# Substitutions in a minibinder against a Dyadobacter DUF6916 protein

The target is a DUF6916 domain-containing protein from Dyadobacter.

Target sequence: MEAYDLSQITSSDFTPYVQQSLEIHFAENVVVQAVLKGVTELNGYSPLERKSFSVELQTIGDHRAHQQGIYRIVHATGKFLDVFMVPIGPDREGMRYEVLFS

Starting binder: SEEERRERRRIAAAANRAIAQLKANPLEVDVEEVIDRFIREVRGLPLTDEQIDRIADLLREIKEEARRRQ

In silico complex, binder last:
């Protein structure tokens, strides 16, 4: 498995994968299917060099509100990223999470 | 709310800095110092002690994995 470099990742790294499936590894034996719902550029103030953006993930078939924390997301290509994510509310399919890159 | 989003950004920024440090210098970086800095940076933000402990454990795993990949 290959890791992305968090310091160099941008919104354009996620845009081609919108509506594609991925896995969220909430724990070693808790792996949940999810869909990349969207990528939003964040306007305005940022003290960081990189433009801020958010990514919304939606789990499929798992309505549990897993606590905010650092979890691994894994794309079908085998690439992965360890990211901080926050549950933001359930829907018909599962639970929505926000990942903020700032 | 906007305040909630700002708080999430500060937590995310702190976590991303910790991960980046561990991956950039896995042989030199003291993971416990990185964890201590993370805890200081998120003081007063909406994280429970349990969540902080889980993040610390993950940071230790991330450093160890990065060290092995060197």
């Amino acid at each position: 498995m290959e890791a992305y470099d968090l310091s160099q990742i941008t919104s354009s790294d996620f845009t081609p994968y919108v509506q594609q499936s991925l896995e969220i590894h909430f724990a070693e034996n808790v792996v949940v299917q999810a869909v990349l719902k969207g990528v939003t550029e964040l306007n305005g103030y940022s003290p960081l060099e990189r433009k801020s953006f958010s990514v919304e993930l939606q789990t499929i078939g798992d309505h549990r509100a897993h606590q905010q924390g650092i979890y691994r997301i894994v794309h079908a290509t085998g690439k992965f990223l360890d990211v901080f994510m926050v549950p933001i509310g359930p829907d018909r399919e599962g639970m929505r999470y926000e990942v903020l890159f700032s | 709310s906007e305040e909630e989003r700002r708080e999430r950004r500060r937590i995310a920024a702190a976590a991303n800095r910790a991960i980046a440090q561990l991956k950039a210098n896995p042989l030199e970086v003291d993971v416990e110092e990185v964890i201590d800095r993370f805890i200081r940076e998120v003081r007063g933000l909406p994280l429970t002690d349990e969540q902080i402990d889980r993040i610390a454990d993950l940071l230790r795993e991330i450093k160890e994995e990065a060290r092995r990949r060197q």

All structures and binding effects here are computed predictions, and experiments might show otherwise.

## 1. I19R

Binder I19, on helix 1, rests against target L6, I70 and D82. How does arginine fare there?

Prediction: The substitution is damaging relative to the starting design, which remains the baseline. No reliable pose emerges. A long, charged side chain probably suits the hydrophobic L6 and I70 poorly, despite the nearby aspartate.

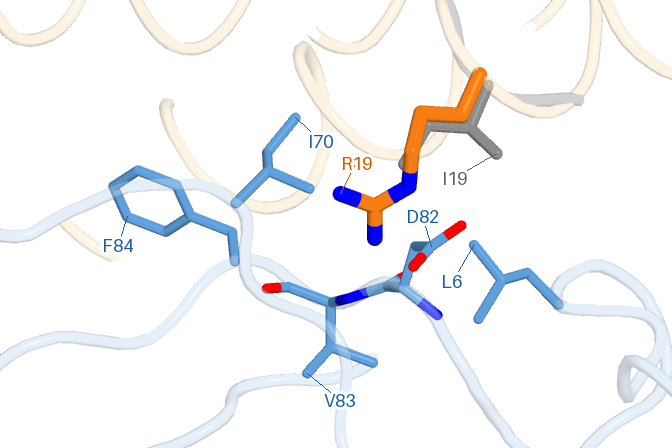
I19R laid onto the baseline pose, with the old side chain gray, the new one orange and target L6, I70, D82, V83 and F84 blue. Throughout, dashed lines are the polar contacts of just the one model drawn; the text goes by what most predictions agree on, which may be fewer bonds.

## 2. Q51V

On helix 3, binder Q51 touches target Q67 and hydrogen-bonds to Q68. What does valine do here?

Prediction: It is tolerated, and the baseline stays. V51 only grazes both glutamines, while binder R9 and N16 gain contacts with target L100 that may offset the loss.

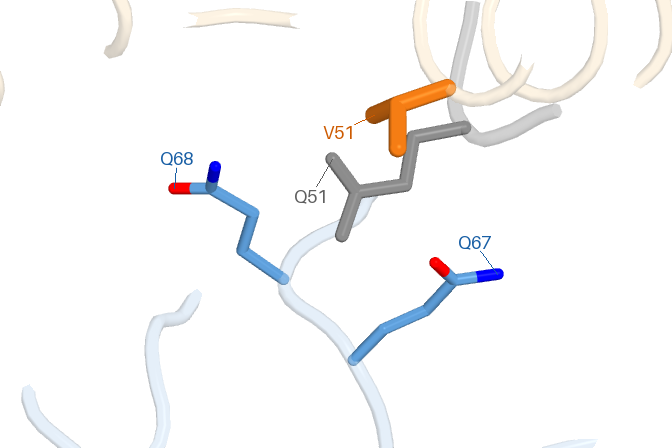
Q51V beside target Q67 and Q68.

## 3. A12W

Binder A12, on helix 1, lies against target F84 and L100. What happens with tryptophan?

Prediction: The change is damaging, and the binder cannot be placed with certainty. The indole ring is probably too large for this site, even with hydrophobic neighbours.

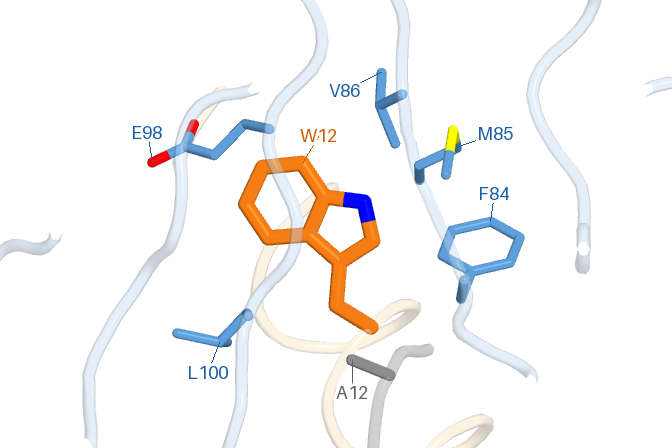
A12W among target F84, M85, V86, E98 and L100.

## 4. I62K

Binder I62, on helix 3, contacts target D82. How does lysine compare?

Prediction: Lysine is tolerated but not retained. It forms a salt bridge with D82 yet approaches the positive target R72, so attraction and repulsion may cancel. The pose shifts, and binder R9 replaces R5 and R8 in pairing with target E98.

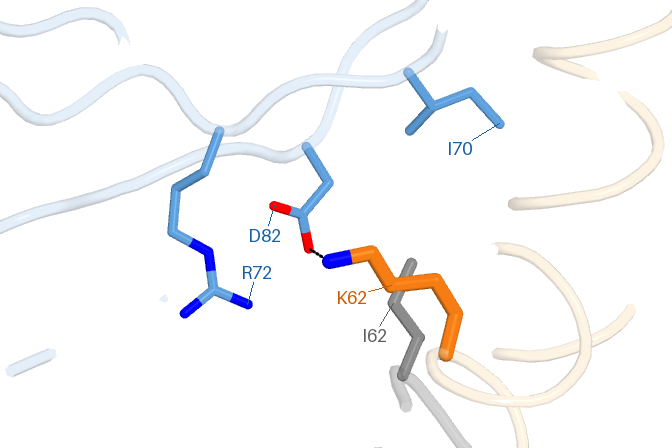
I62K near target I70, R72 and D82.

## 5. I19D

What if binder I19, against target L6, I70 and D82, becomes aspartate?

Prediction: This is strongly damaging and leaves no dependable pose. Aspartate likely forfeits hydrophobic packing while bringing a negative charge close to D82.

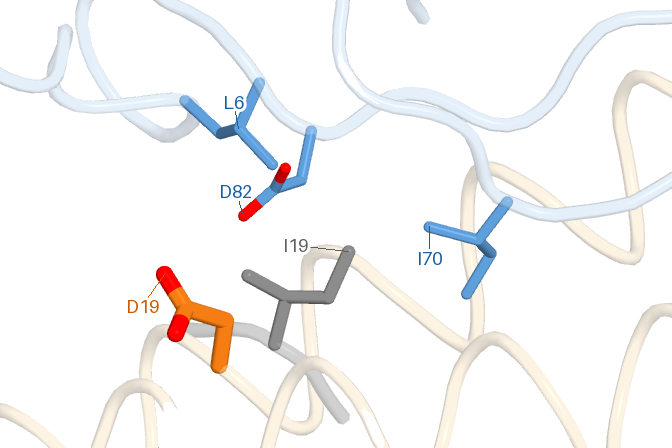
I19D overlaid on the baseline pose, with target L6, I70 and D82.

## 6. A15L

Binder A15, on helix 1, touches target I70. What is the effect of leucine?

Prediction: Leucine is severely damaging. With no trustworthy pose to inspect, a plausible reason is that the helix lies too close to the target for a large side chain.

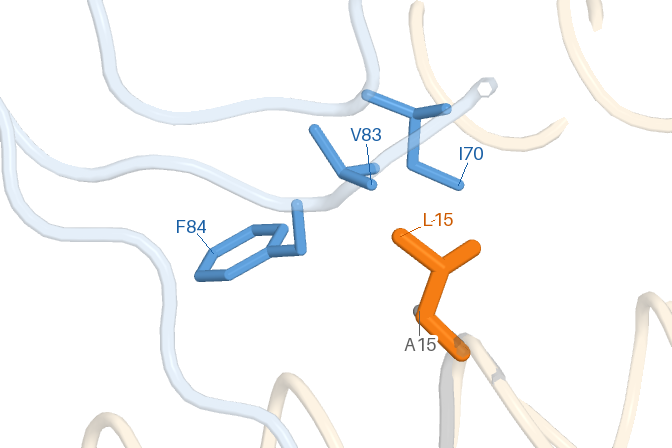
A15L overlaid on the baseline pose, with target I70, V83 and F84.

## 7. E50T

Binder E50, on helix 3, just brushes target Q67. How does threonine compare?

Prediction: The substitution is tolerated, leaving the baseline unchanged. T50 makes no lasting target contact, and binder R5 loses its salt bridge to target E98. Position 50 appears peripheral.

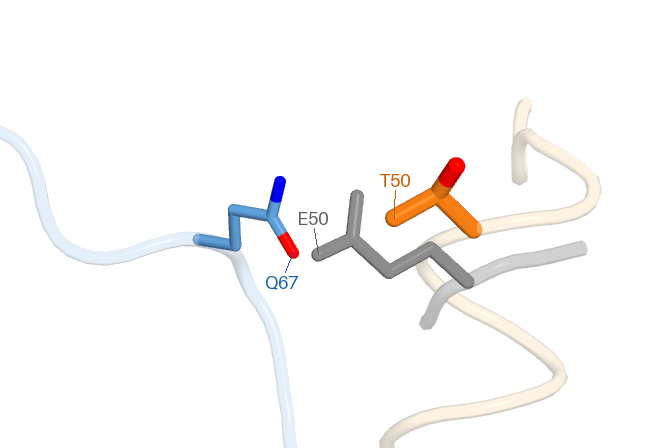
E50T next to target Q67.

## 8. K23Q

Binder K23, on helix 1, forms a salt bridge with target D82. What follows from neutral glutamine?

Prediction: K23Q is strongly advantageous and becomes the baseline. Q23 hydrogen-bonds to the backbone of target L6. As the pose shifts, binder N16 gains packing and a backbone hydrogen bond with target F84, and binder R9 takes over from R8 at target E98. Contacts from binder R9 to target L42 and binder A15 to target I70 disappear. The new backbone bonds may seat the helix better than the lysine's salt bridge does.

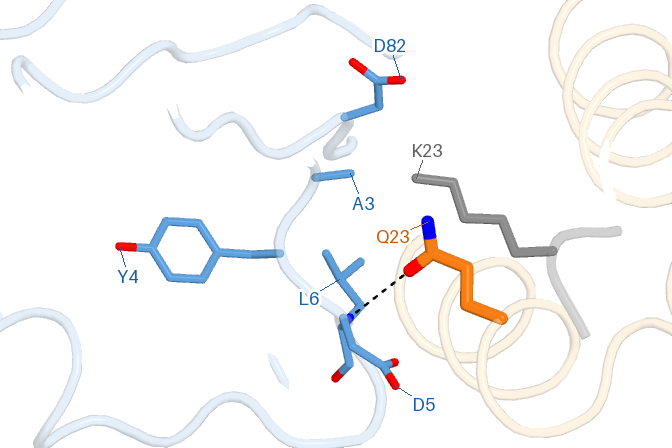
K23Q with target A3, Y4, D5, L6 and D82.

## 9. I55V

In this baseline, binder I55 on helix 3 sits against target I70 and F84. How does valine, one carbon smaller, fare?

Prediction: Valine is highly advantageous and joins K23Q in the baseline. It keeps both contacts. Binder R5 and Q51 gain packing against target I88 and Q68, respectively, while binder A12 and I19 ease away from target F84 and I70. A smaller hydrophobic group may fit more comfortably, though the contacts do not explain so large a gain.

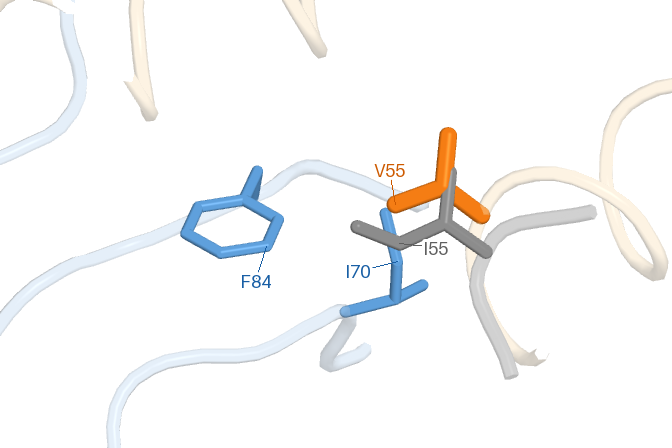
I55V against target I70 and F84.

## 10. I19N

Binder I19 now leans on target L6. What happens with asparagine, polar but uncharged?

Prediction: It is strongly damaging, with no well-defined pose. Since arginine and aspartate also fare badly, the position probably needs hydrophobic character.

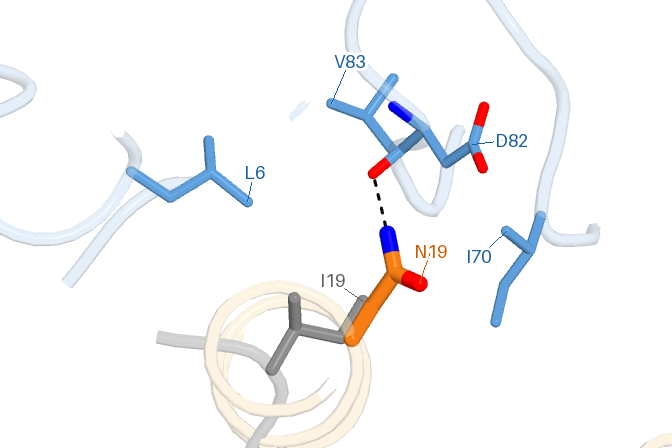
I19N near target L6, I70, D82 and V83.

## 11. L47S

Binder loop residue L47 lightly touches target Q68 and F84. What does serine change?

Prediction: Serine is tolerated but not carried forward. It still skims Q68, and binder R8 trades a hydrogen bond to the target P87 backbone for one to Q68. The leucine seems to contribute little.

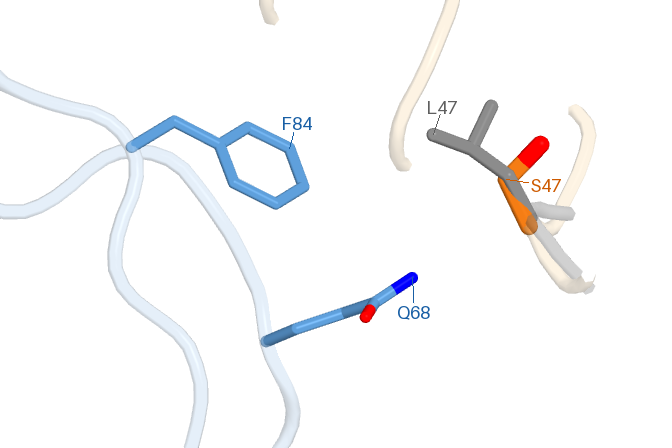
L47S beside target Q68 and F84.

## 12. A20L

Binder A20, on helix 1, nestles against target L6 and S7. How does leucine compare?

Prediction: The substitution is severely damaging. L20 contacts target L6 and I9, and binder N16, I19 and A24 gain packing against target F101, I70 and S7, respectively. These added contacts do not explain the decline, although the extra bulk may strain the fit.

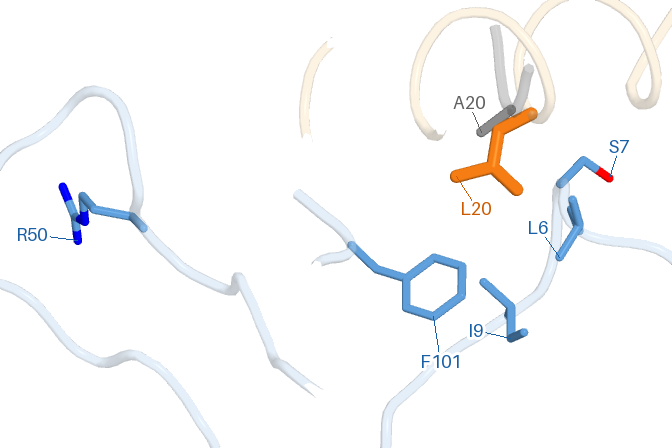
A20L among target L6, S7, I9, R50 and F101.

## 13. V55D

Binder V55 contacts target I70 and F84. What if it becomes aspartate?

Prediction: Aspartate is strongly damaging. In a shifted pose, D55 touches I70 and hydrogen-bonds to its backbone but loses F84. The bond probably cannot repay the cost of drawing a charge out of water onto a hydrophobic surface.

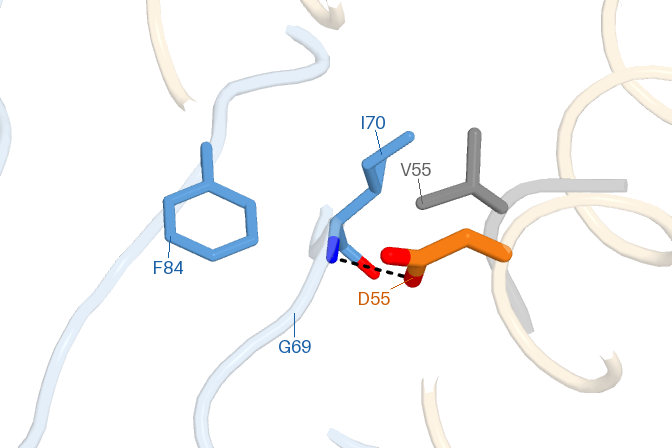
V55D with target G69, I70 and F84, the baseline binder laid onto the new pose.

## 14. R17E

Binder R17, on helix 1, hydrogen-bonds to target S102. What does reversing its charge do?

Prediction: The reversal is tolerated, and the baseline keeps arginine. E17 exchanges the hydrogen bond for contact with target P47, suggesting that neither that bond nor the positive charge is essential.

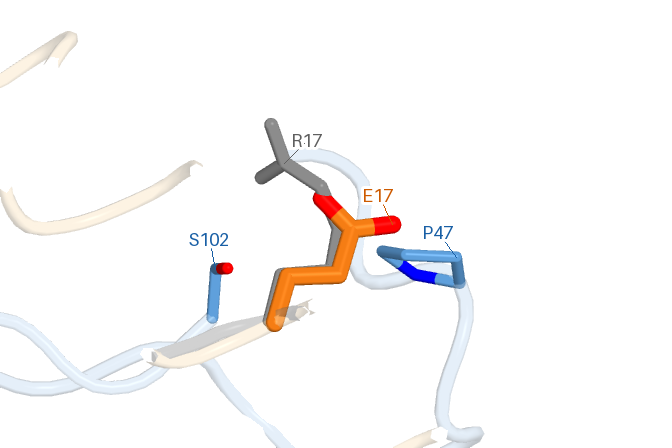
R17E with target P47 and S102.

## 15. A12N

Binder A12 now makes only glancing contact with target F84, V86 and L100. How does asparagine fare?

Prediction: A12N is advantageous and enters the baseline. N12 fits against target V86, V99 and L100 and hydrogen-bonds to the backbone of E98 and L100. Binder R54 reaches target I70, while binder R5 releases target I88 and E98, and binder R8 releases target P87. Unlike tryptophan, the compact amide seems able to fill the space while satisfying the strand's polar backbone groups.

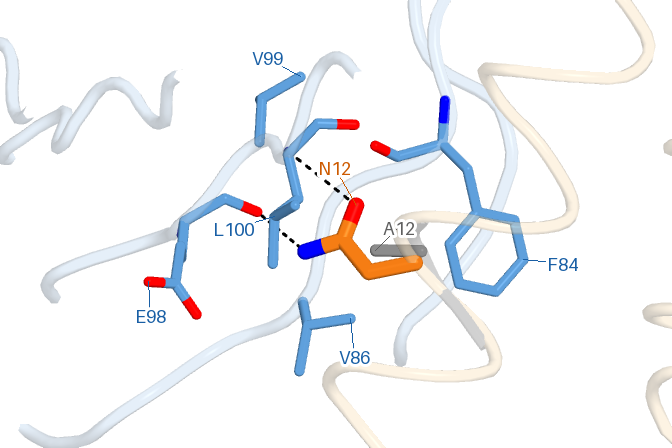
A12N among target F84, V86, E98, V99 and L100.

## 16. N12T

Binder N12 touches target V86, V99 and L100 and bonds to the E98 and L100 backbone. What happens with threonine?

Prediction: Threonine is tolerated, though asparagine stays. T12 lacks those hydrogen bonds but contacts target F84, V99 and L100, and binder N16 gains contact with target V83. Suitable size may therefore matter as much as hydrogen bonding.

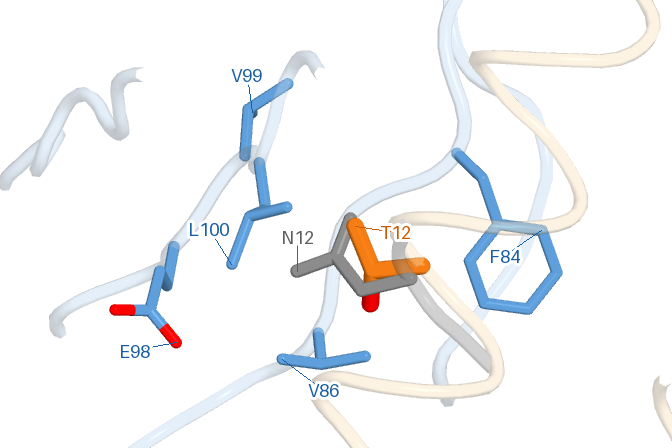
N12T among target F84, V86, E98, V99 and L100.

## 17. N16K

Binder N16, on helix 1, lies against target F84 and hydrogen-bonds to the backbone of F84 and L100. What is the effect of lysine?

Prediction: Lysine is severely damaging, and no reliable pose is found. It is longer than asparagine and cannot accept hydrogen bonds, so it probably fails to bridge the two target strands.

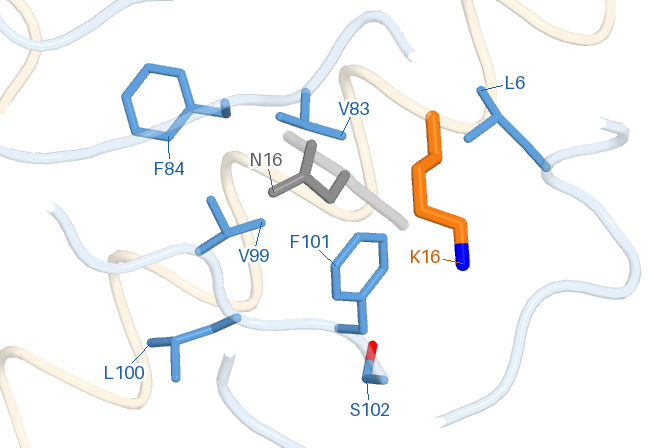
N16K with target L6, V83, F84, V99, L100, F101 and S102.

## What the predictions favor

The best design carries A12N/K23Q/I55V and is predicted to be far better than the start.

Final binder: SEEERRERRRINAAANRAIAQLQANPLEVDVEEVIDRFIREVRGLPLTDEQIDRVADLLREIKEEARRRQ

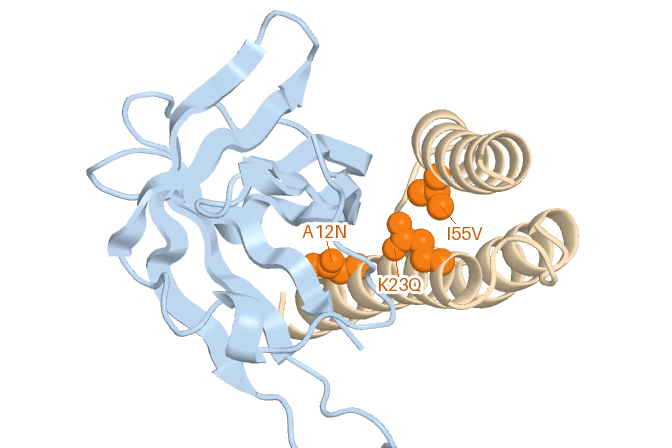
The final complex, with the target pale blue, the binder pale orange and the A12N/K23Q/I55V side chains as orange spheres.

The predictions favor a binder whose helix 1 offers neutral amides to the target backbone: N12 to target E98 and L100, N16 to target F84 and L100, and Q23 to target L6. Threonine serves about equally at position 12. Hydrophobic side chains complete the fit, with binder I19 on target L6 and binder V55, preferred to isoleucine, on target I70 and F84. Binder positions 15 and 20 favor small alanine over leucine.

The substitutions to avoid in the binder are bulky residues at 12, 15 and 20, polar or charged ones at 19, lysine at 16 or 23, and aspartate at 55. Positions 17, 47, 50, 51 and 62 each tolerate the one substitution tried. Extra contacts or salt bridges alone do not ensure better predicted binding to this target.